Substitutions in a nanobody against a peptidase M50 domain-containing protein

The target is a peptidase M50 domain-containing protein from Edaphobacter paludis: MQLQEAVIFGIAAMALHEMGHVAAARALKVKVHQVGINWKGPYIRRACGTTTQNLAITLAGPGMNLWLAFMFYRVSPNFALSNLLIGVINLLPIPASDGSRVLQLMRKLISLSDGTVATTATPITGGAEVK

The starting nanobody, numbered sequentially along its chain: QVQLVESGGGLVQAGGSLRLSCAASGSIDDFDAVGWYRQAPGKQRELVAVIDYDGSTKYADSVEGRSTISSDNAKNTVYLQLSSLKPEDTAVYYCNAKLGISSNGPEPEEYWGQGTQVTVSS

All structures and changes in binding described here are computed, not measured.

The binder's E107, in CDR3, only grazes target R101, Q104 and L105. Does E107V disrupt association with the target? No, predicted association is about the same. The pose shifts and valine rests against target R101 and Q104, apparently to little benefit. The starting design remains the template, the best design so far, on which each trial builds.

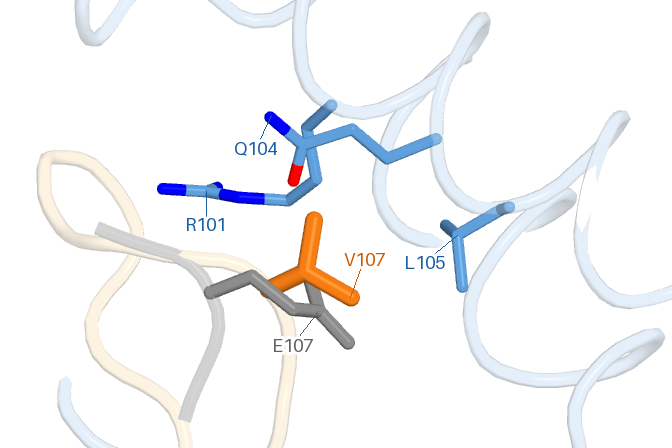
E107V beside target R101, Q104 and L105, with the old side chain gray, the new one orange and target residues blue. In every panel, a dashed line is a polar contact in that particular model; the text follows the consensus of the predictions, so the two can differ.

The binder's D52, in CDR2, has no steady contact with the target. Is D52S worth making? Probably, yes: a large gain in binding is predicted, and the substitution joins the template. Serine makes no steady contact either, but the pose shifts. Binder Y53 now lies against target K31 and A47, and binder L99 gains a backbone hydrogen bond to target R45, while S102 loses one to target R101. The benefit seems indirect, perhaps because a smaller, uncharged residue lets the loops settle differently.

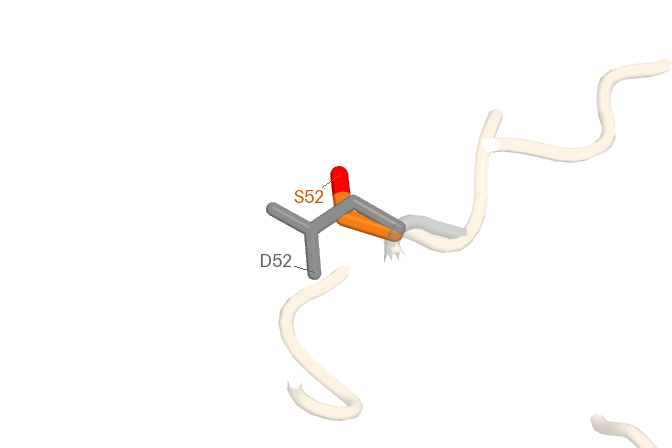
D52S, with the old binder laid onto the new pose and no target residue close enough to draw.

Binder D30 (CDR1) and L99 (CDR3) make backbone hydrogen bonds to target R45. D32 hydrogen bonds to target H33, and N104 to target N38 and K40. What is the verdict on D30G/D32N/L99I/N104D? Unfavourable, with much weaker predicted binding. No reliable pose emerges, so there are no new contacts to explain the loss or single out a cause.

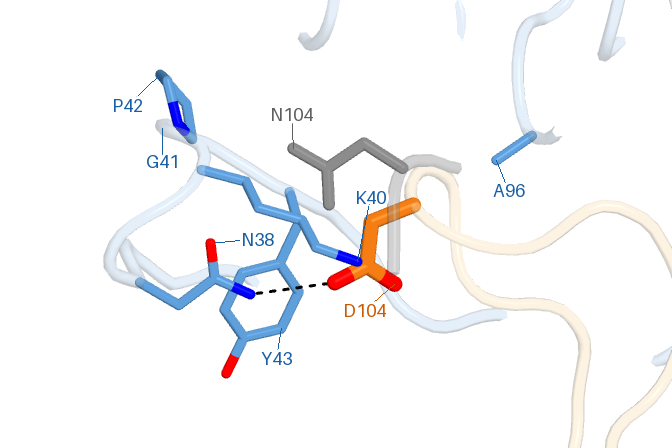
N104D with target N38, K40, G41, P42, Y43 and A96.

In CDR3, L99 lies against target R45 and I101 against target R46 and C48. S102 only brushes the target, and P106 has no steady contact. Does L99M/I101L/S102Y/P106G disrupt association? No, association is predicted to be strongly promoted, and all four substitutions enter the template.

M99 keeps the R45 contacts. L101 preserves the backbone pairing with target R46 and also reaches target R101. Y102 lies against target Y43 and R45, with a backbone hydrogen bond to target R101, while G106 skims target W39 and K40. Binder N104 trades its backbone bond with K40 for a bond to the backbone of target G41, and G105 gains one to target N38. Closer packing and a more flexible loop may both help, but no single substitution can be credited.

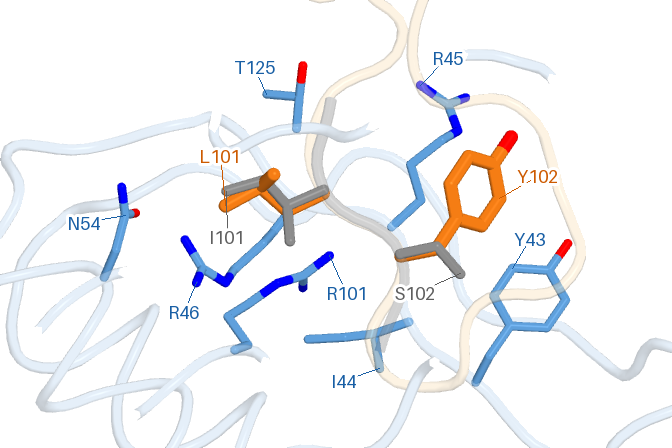
I101L and S102Y with target Y43, I44, R45, R46, N54, R101 and T125.

The ring of binder Y102 rests on target Y43 and R45. Is Y102A worth making? Not for binding, where little change is expected, so the template keeps tyrosine. Alanine loses the ring's packing but retains the backbone bond to target R101. Elsewhere, bonds to target C48 and N38 give way, and packing on target N54 and K40 appears. The ring seems dispensable, and is unlikely to explain the previous gain alone.

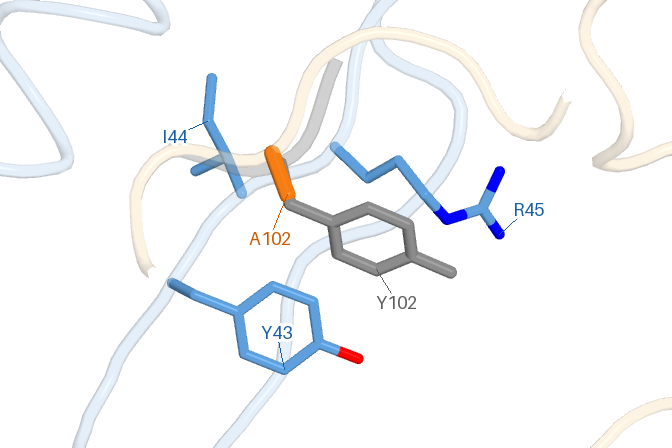
Y102A beside target Y43, I44 and R45.

Binder Y53 contacts target K31, H33 and A47, and N104 hydrogen bonds to target N38, G41 and P42. G106 skims target W39 and K40, while E109 forms a salt bridge with target R101. How does Y53F/N104I/G106K/E109W fare? Unfavourably: predicted binding is far weaker. In a different pose, F53 meets target R45, I104 just brushes target A96, and W109 lies on target Q104. K106 makes a backbone bond to target R101 but brings its positive charge near target K40. Lost polar contacts and charge repulsion could both contribute.

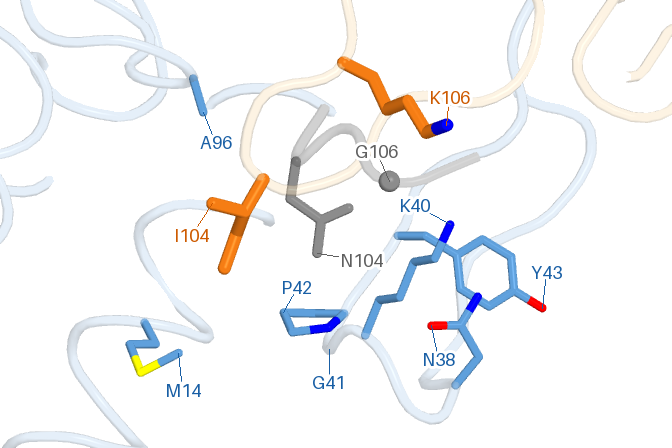
N104I and G106K with target residues including N38, K40, Y43 and A96.

Binder S103 hydrogen bonds to target E18, lies against H21 and pairs with the backbone of I44. Nearby, G100 grazes target R46, Y102 rests on target Y43 and R45, and N104 bonds to target N38, G41 and P42. Does G100S/Y102R/S103A/N104V disrupt association? Yes, severely, according to the prediction, and no dependable pose is found. Alanine and valine cannot form side-chain hydrogen bonds, which offers one possible explanation.

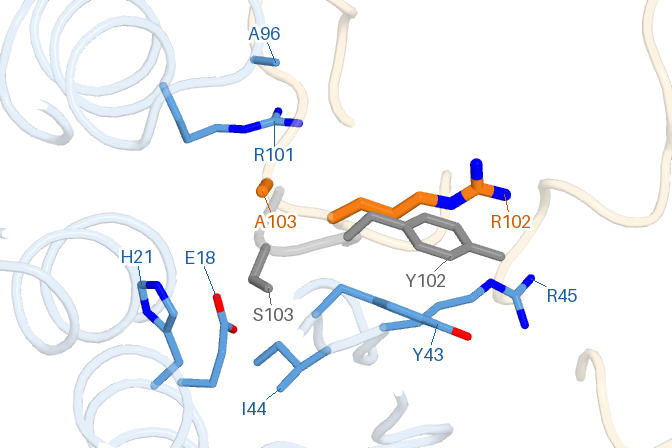
Y102R and S103A with target residues including E18, H21, Y43 and R45.

Binder S103 bonds to target E18 and I44, G105 to target N38 through its backbone, and E109 pairs with target R101. E110 has no steady partner. Is S103A/G105N/E109I/E110D worth making? Probably not; binding is predicted to fall sharply, and the binder cannot be placed with confidence. Losing the serine hydroxyl, the glycine's flexibility or the salt bridge could each matter.

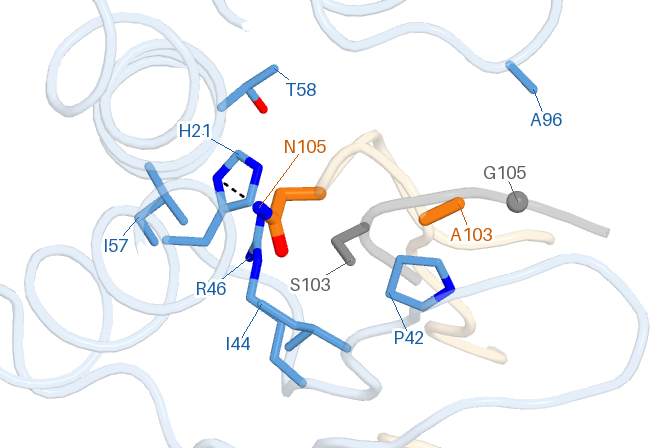
S103A and G105N with target residues including H21, P42, I44 and R46.

Binder N104 hydrogen bonds to target N38 and the backbone of G41 and P42, and lies against Y43. What is the verdict on N104Y alone? Unfavourable, with a large predicted loss of binding. Tyrosine rests on target K40 and Y43 but makes none of those bonds. The pose shifts, costing binder Y53 its K31 and A47 contacts and M99 its bond to R45. Binder E109 finds target N54 and K108, without making up the loss. This target loop probably suits a compact amide that can both donate and accept hydrogen bonds.

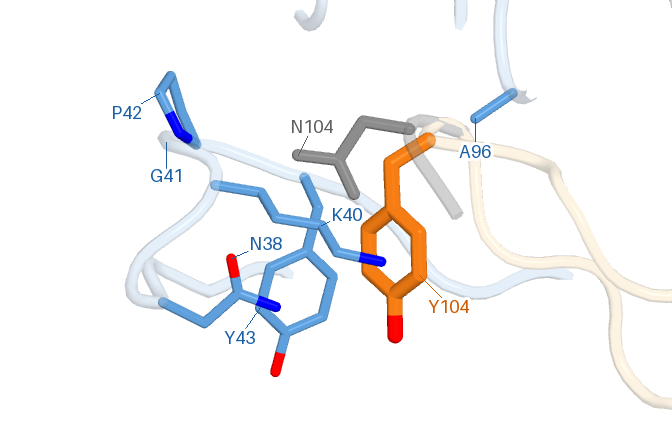
N104Y with target N38, K40, G41, P42, Y43 and A96.

Binder Y53 touches target K31, H33 and A47, Y102 touches target Y43 and R45, and E109 meets target R101 and T125. P108 has no steady contact. Does Y53I/Y102F/P108R/E109D disrupt association? Yes, predicted association is greatly weakened. In a shifted pose, F102 keeps the tyrosine's contacts and R108 finds no steady partner. I53 retains only target H33, and the shorter D109 bonds to the backbone of target G126 instead of pairing with R101. These last two changes are the likelier causes, though neither is isolated.

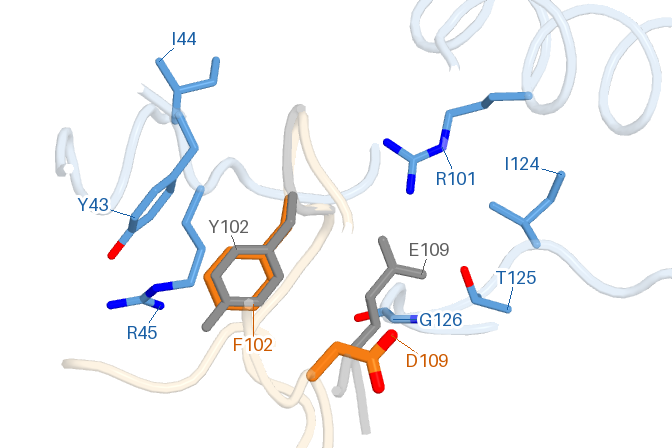
Y102F and E109D with target residues including Y43, R45, R101 and G126.

Binder D30 has a backbone bond to target R45, Y102 rests on target Y43 and R45, S103 bonds to target E18, and N104 to target N38, G41 and P42. Is D30S/Y102F/S103V/N104Y worth making? Probably not; a steep fall in binding is expected, with no trustworthy pose. N104Y is damaging by itself and may suffice to explain this.

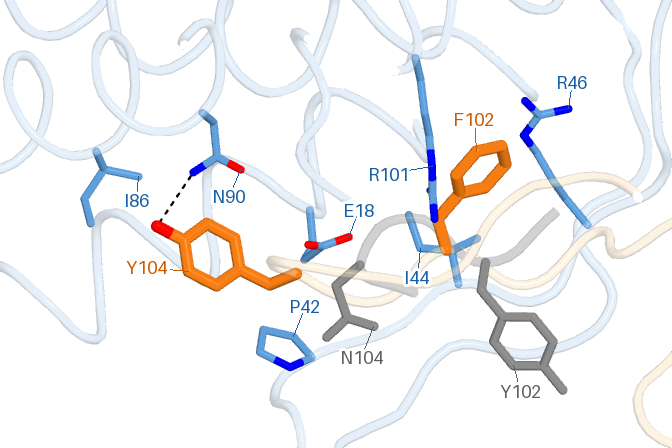
N104Y and Y102F with target residues including E18, P42, I44 and R101.

Binder D30 and Y102 both contact target R45, N104 bonds to the target's N38 loop, and E109 pairs with target R101. What is the verdict on D30G/Y102H/N104V/E109Q? Unfavourable: modelled binding is much weaker and the pose is uncertain. Removing the amide at 104 and the charge at 109 may be responsible, but no contacts are available to confirm it.

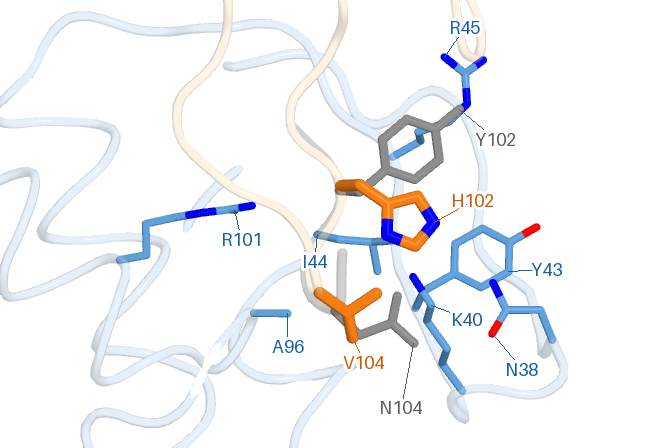
Y102H and N104V with target residues including N38, K40, Y43 and R45.

Binder E110, in CDR3, makes no lasting contact with the target. Does E110L disrupt association? No, predicted association is essentially unaffected, and the template stays as it is. Leucine just grazes target T122, and binder L101 picks up target N54. Position 110 is probably too peripheral for this swap to matter.

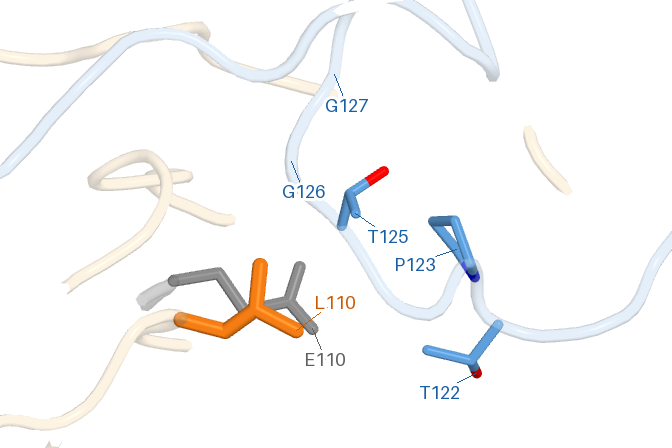
E110L near target T122, P123, T125, G126 and G127.

Binder Y53 lies against target K31, H33 and A47. Is Y53F, which removes only a hydroxyl, worth making? Probably not; binding is predicted to drop a long way. Phenylalanine keeps only H33. As the pose shifts, binder M99 loses target R45 and L101 loses target R101, and new contacts with target C48 and K40 do not compensate. The hydroxyl may help seat the ring, although it has no identified hydrogen bond, so the contacts explain this only in part.

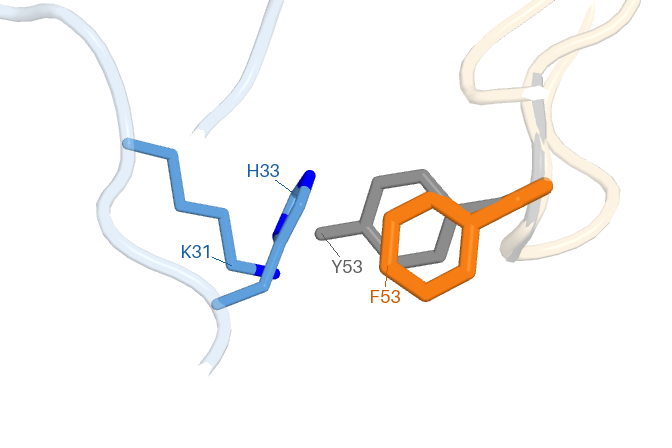
Y53F beside target K31 and H33, with the old binder laid onto the new pose.

Binder D30 bonds to target R45, Y53 contacts target K31, H33 and A47, S103 sits against target E18 and H21, and E110 has no steady partner. What is the verdict on D30Y/Y53L/S103K/E110R? Unfavourable, with far weaker predicted binding and no reliable pose. Lysine may be too long for the serine's site, and losing Y53 is another plausible cause.

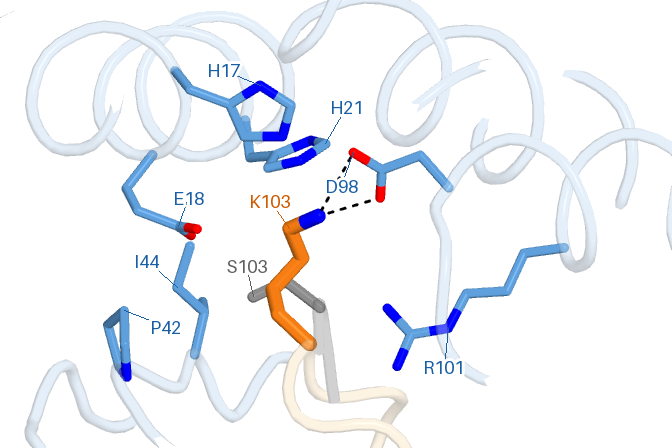
S103K with target residues including H17, E18, H21, D98 and R101.

Binder D30 bonds to target R45, D32 to target H33 and C48, L101 to target R46, and S103 to target E18 and I44. Does D30M/D32L/L101F/S103T disrupt association? Yes, a large disruption is predicted. In a different pose, M30 rests on target H33 and L32 merely brushes the target. F101 lies against target R46, C48, N54 and L105, and T103 touches E18. All the original hydrogen bonds at these positions are gone, suggesting that bulkier packing cannot replace them.

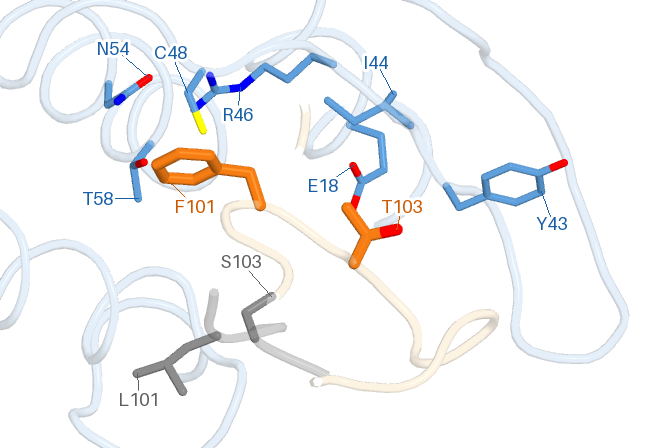
L101F and S103T with target residues including E18, I44, R46 and C48, the old binder laid onto the new pose.

The best design carries D52S/L99M/I101L/S102Y/P106G. It is predicted to bind far better than the start, with a confidently modelled interface: QVQLVESGGGLVQAGGSLRLSCAASGSIDDFDAVGWYRQAPGKQRELVAVISYDGSTKYADSVEGRSTISSDNAKNTVYLQLSSLKPEDTAVYYCNAKMGLYSNGGEPEEYWGQGTQVTVSS

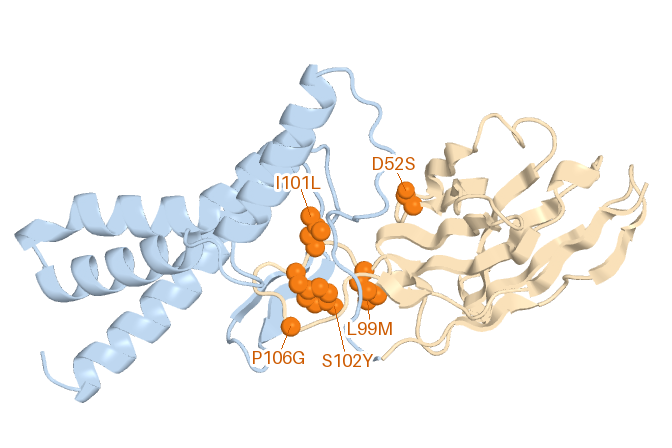
The final complex, with the target pale blue, the binder pale orange and side chains that differ from the start as orange spheres.

The predictions favor a CDR3 whose backbone bonds along the target strand from I44 to R46, with methionine at 99 and leucine at 101 adding nonpolar packing. They favor asparagine at 104 for target N38, G41 and P42, tyrosine at 53 for target K31, H33 and A47, and serine over aspartate at 52. Each of these three preferences rests on a single substitution.

A small hydroxyl at 103 for target E18, glutamate at 109 for target R101, aspartates at 30 and 32, and glycines at 105 and 106 also look worth keeping, though these positions change only in combinations. Positions 102, 107 and 110 tolerate the single substitutions tried. The changes to avoid are those that remove the hydroxyl of Y53 or trade the hydrogen bonds of S103 and N104 for bulky or nonpolar side chains.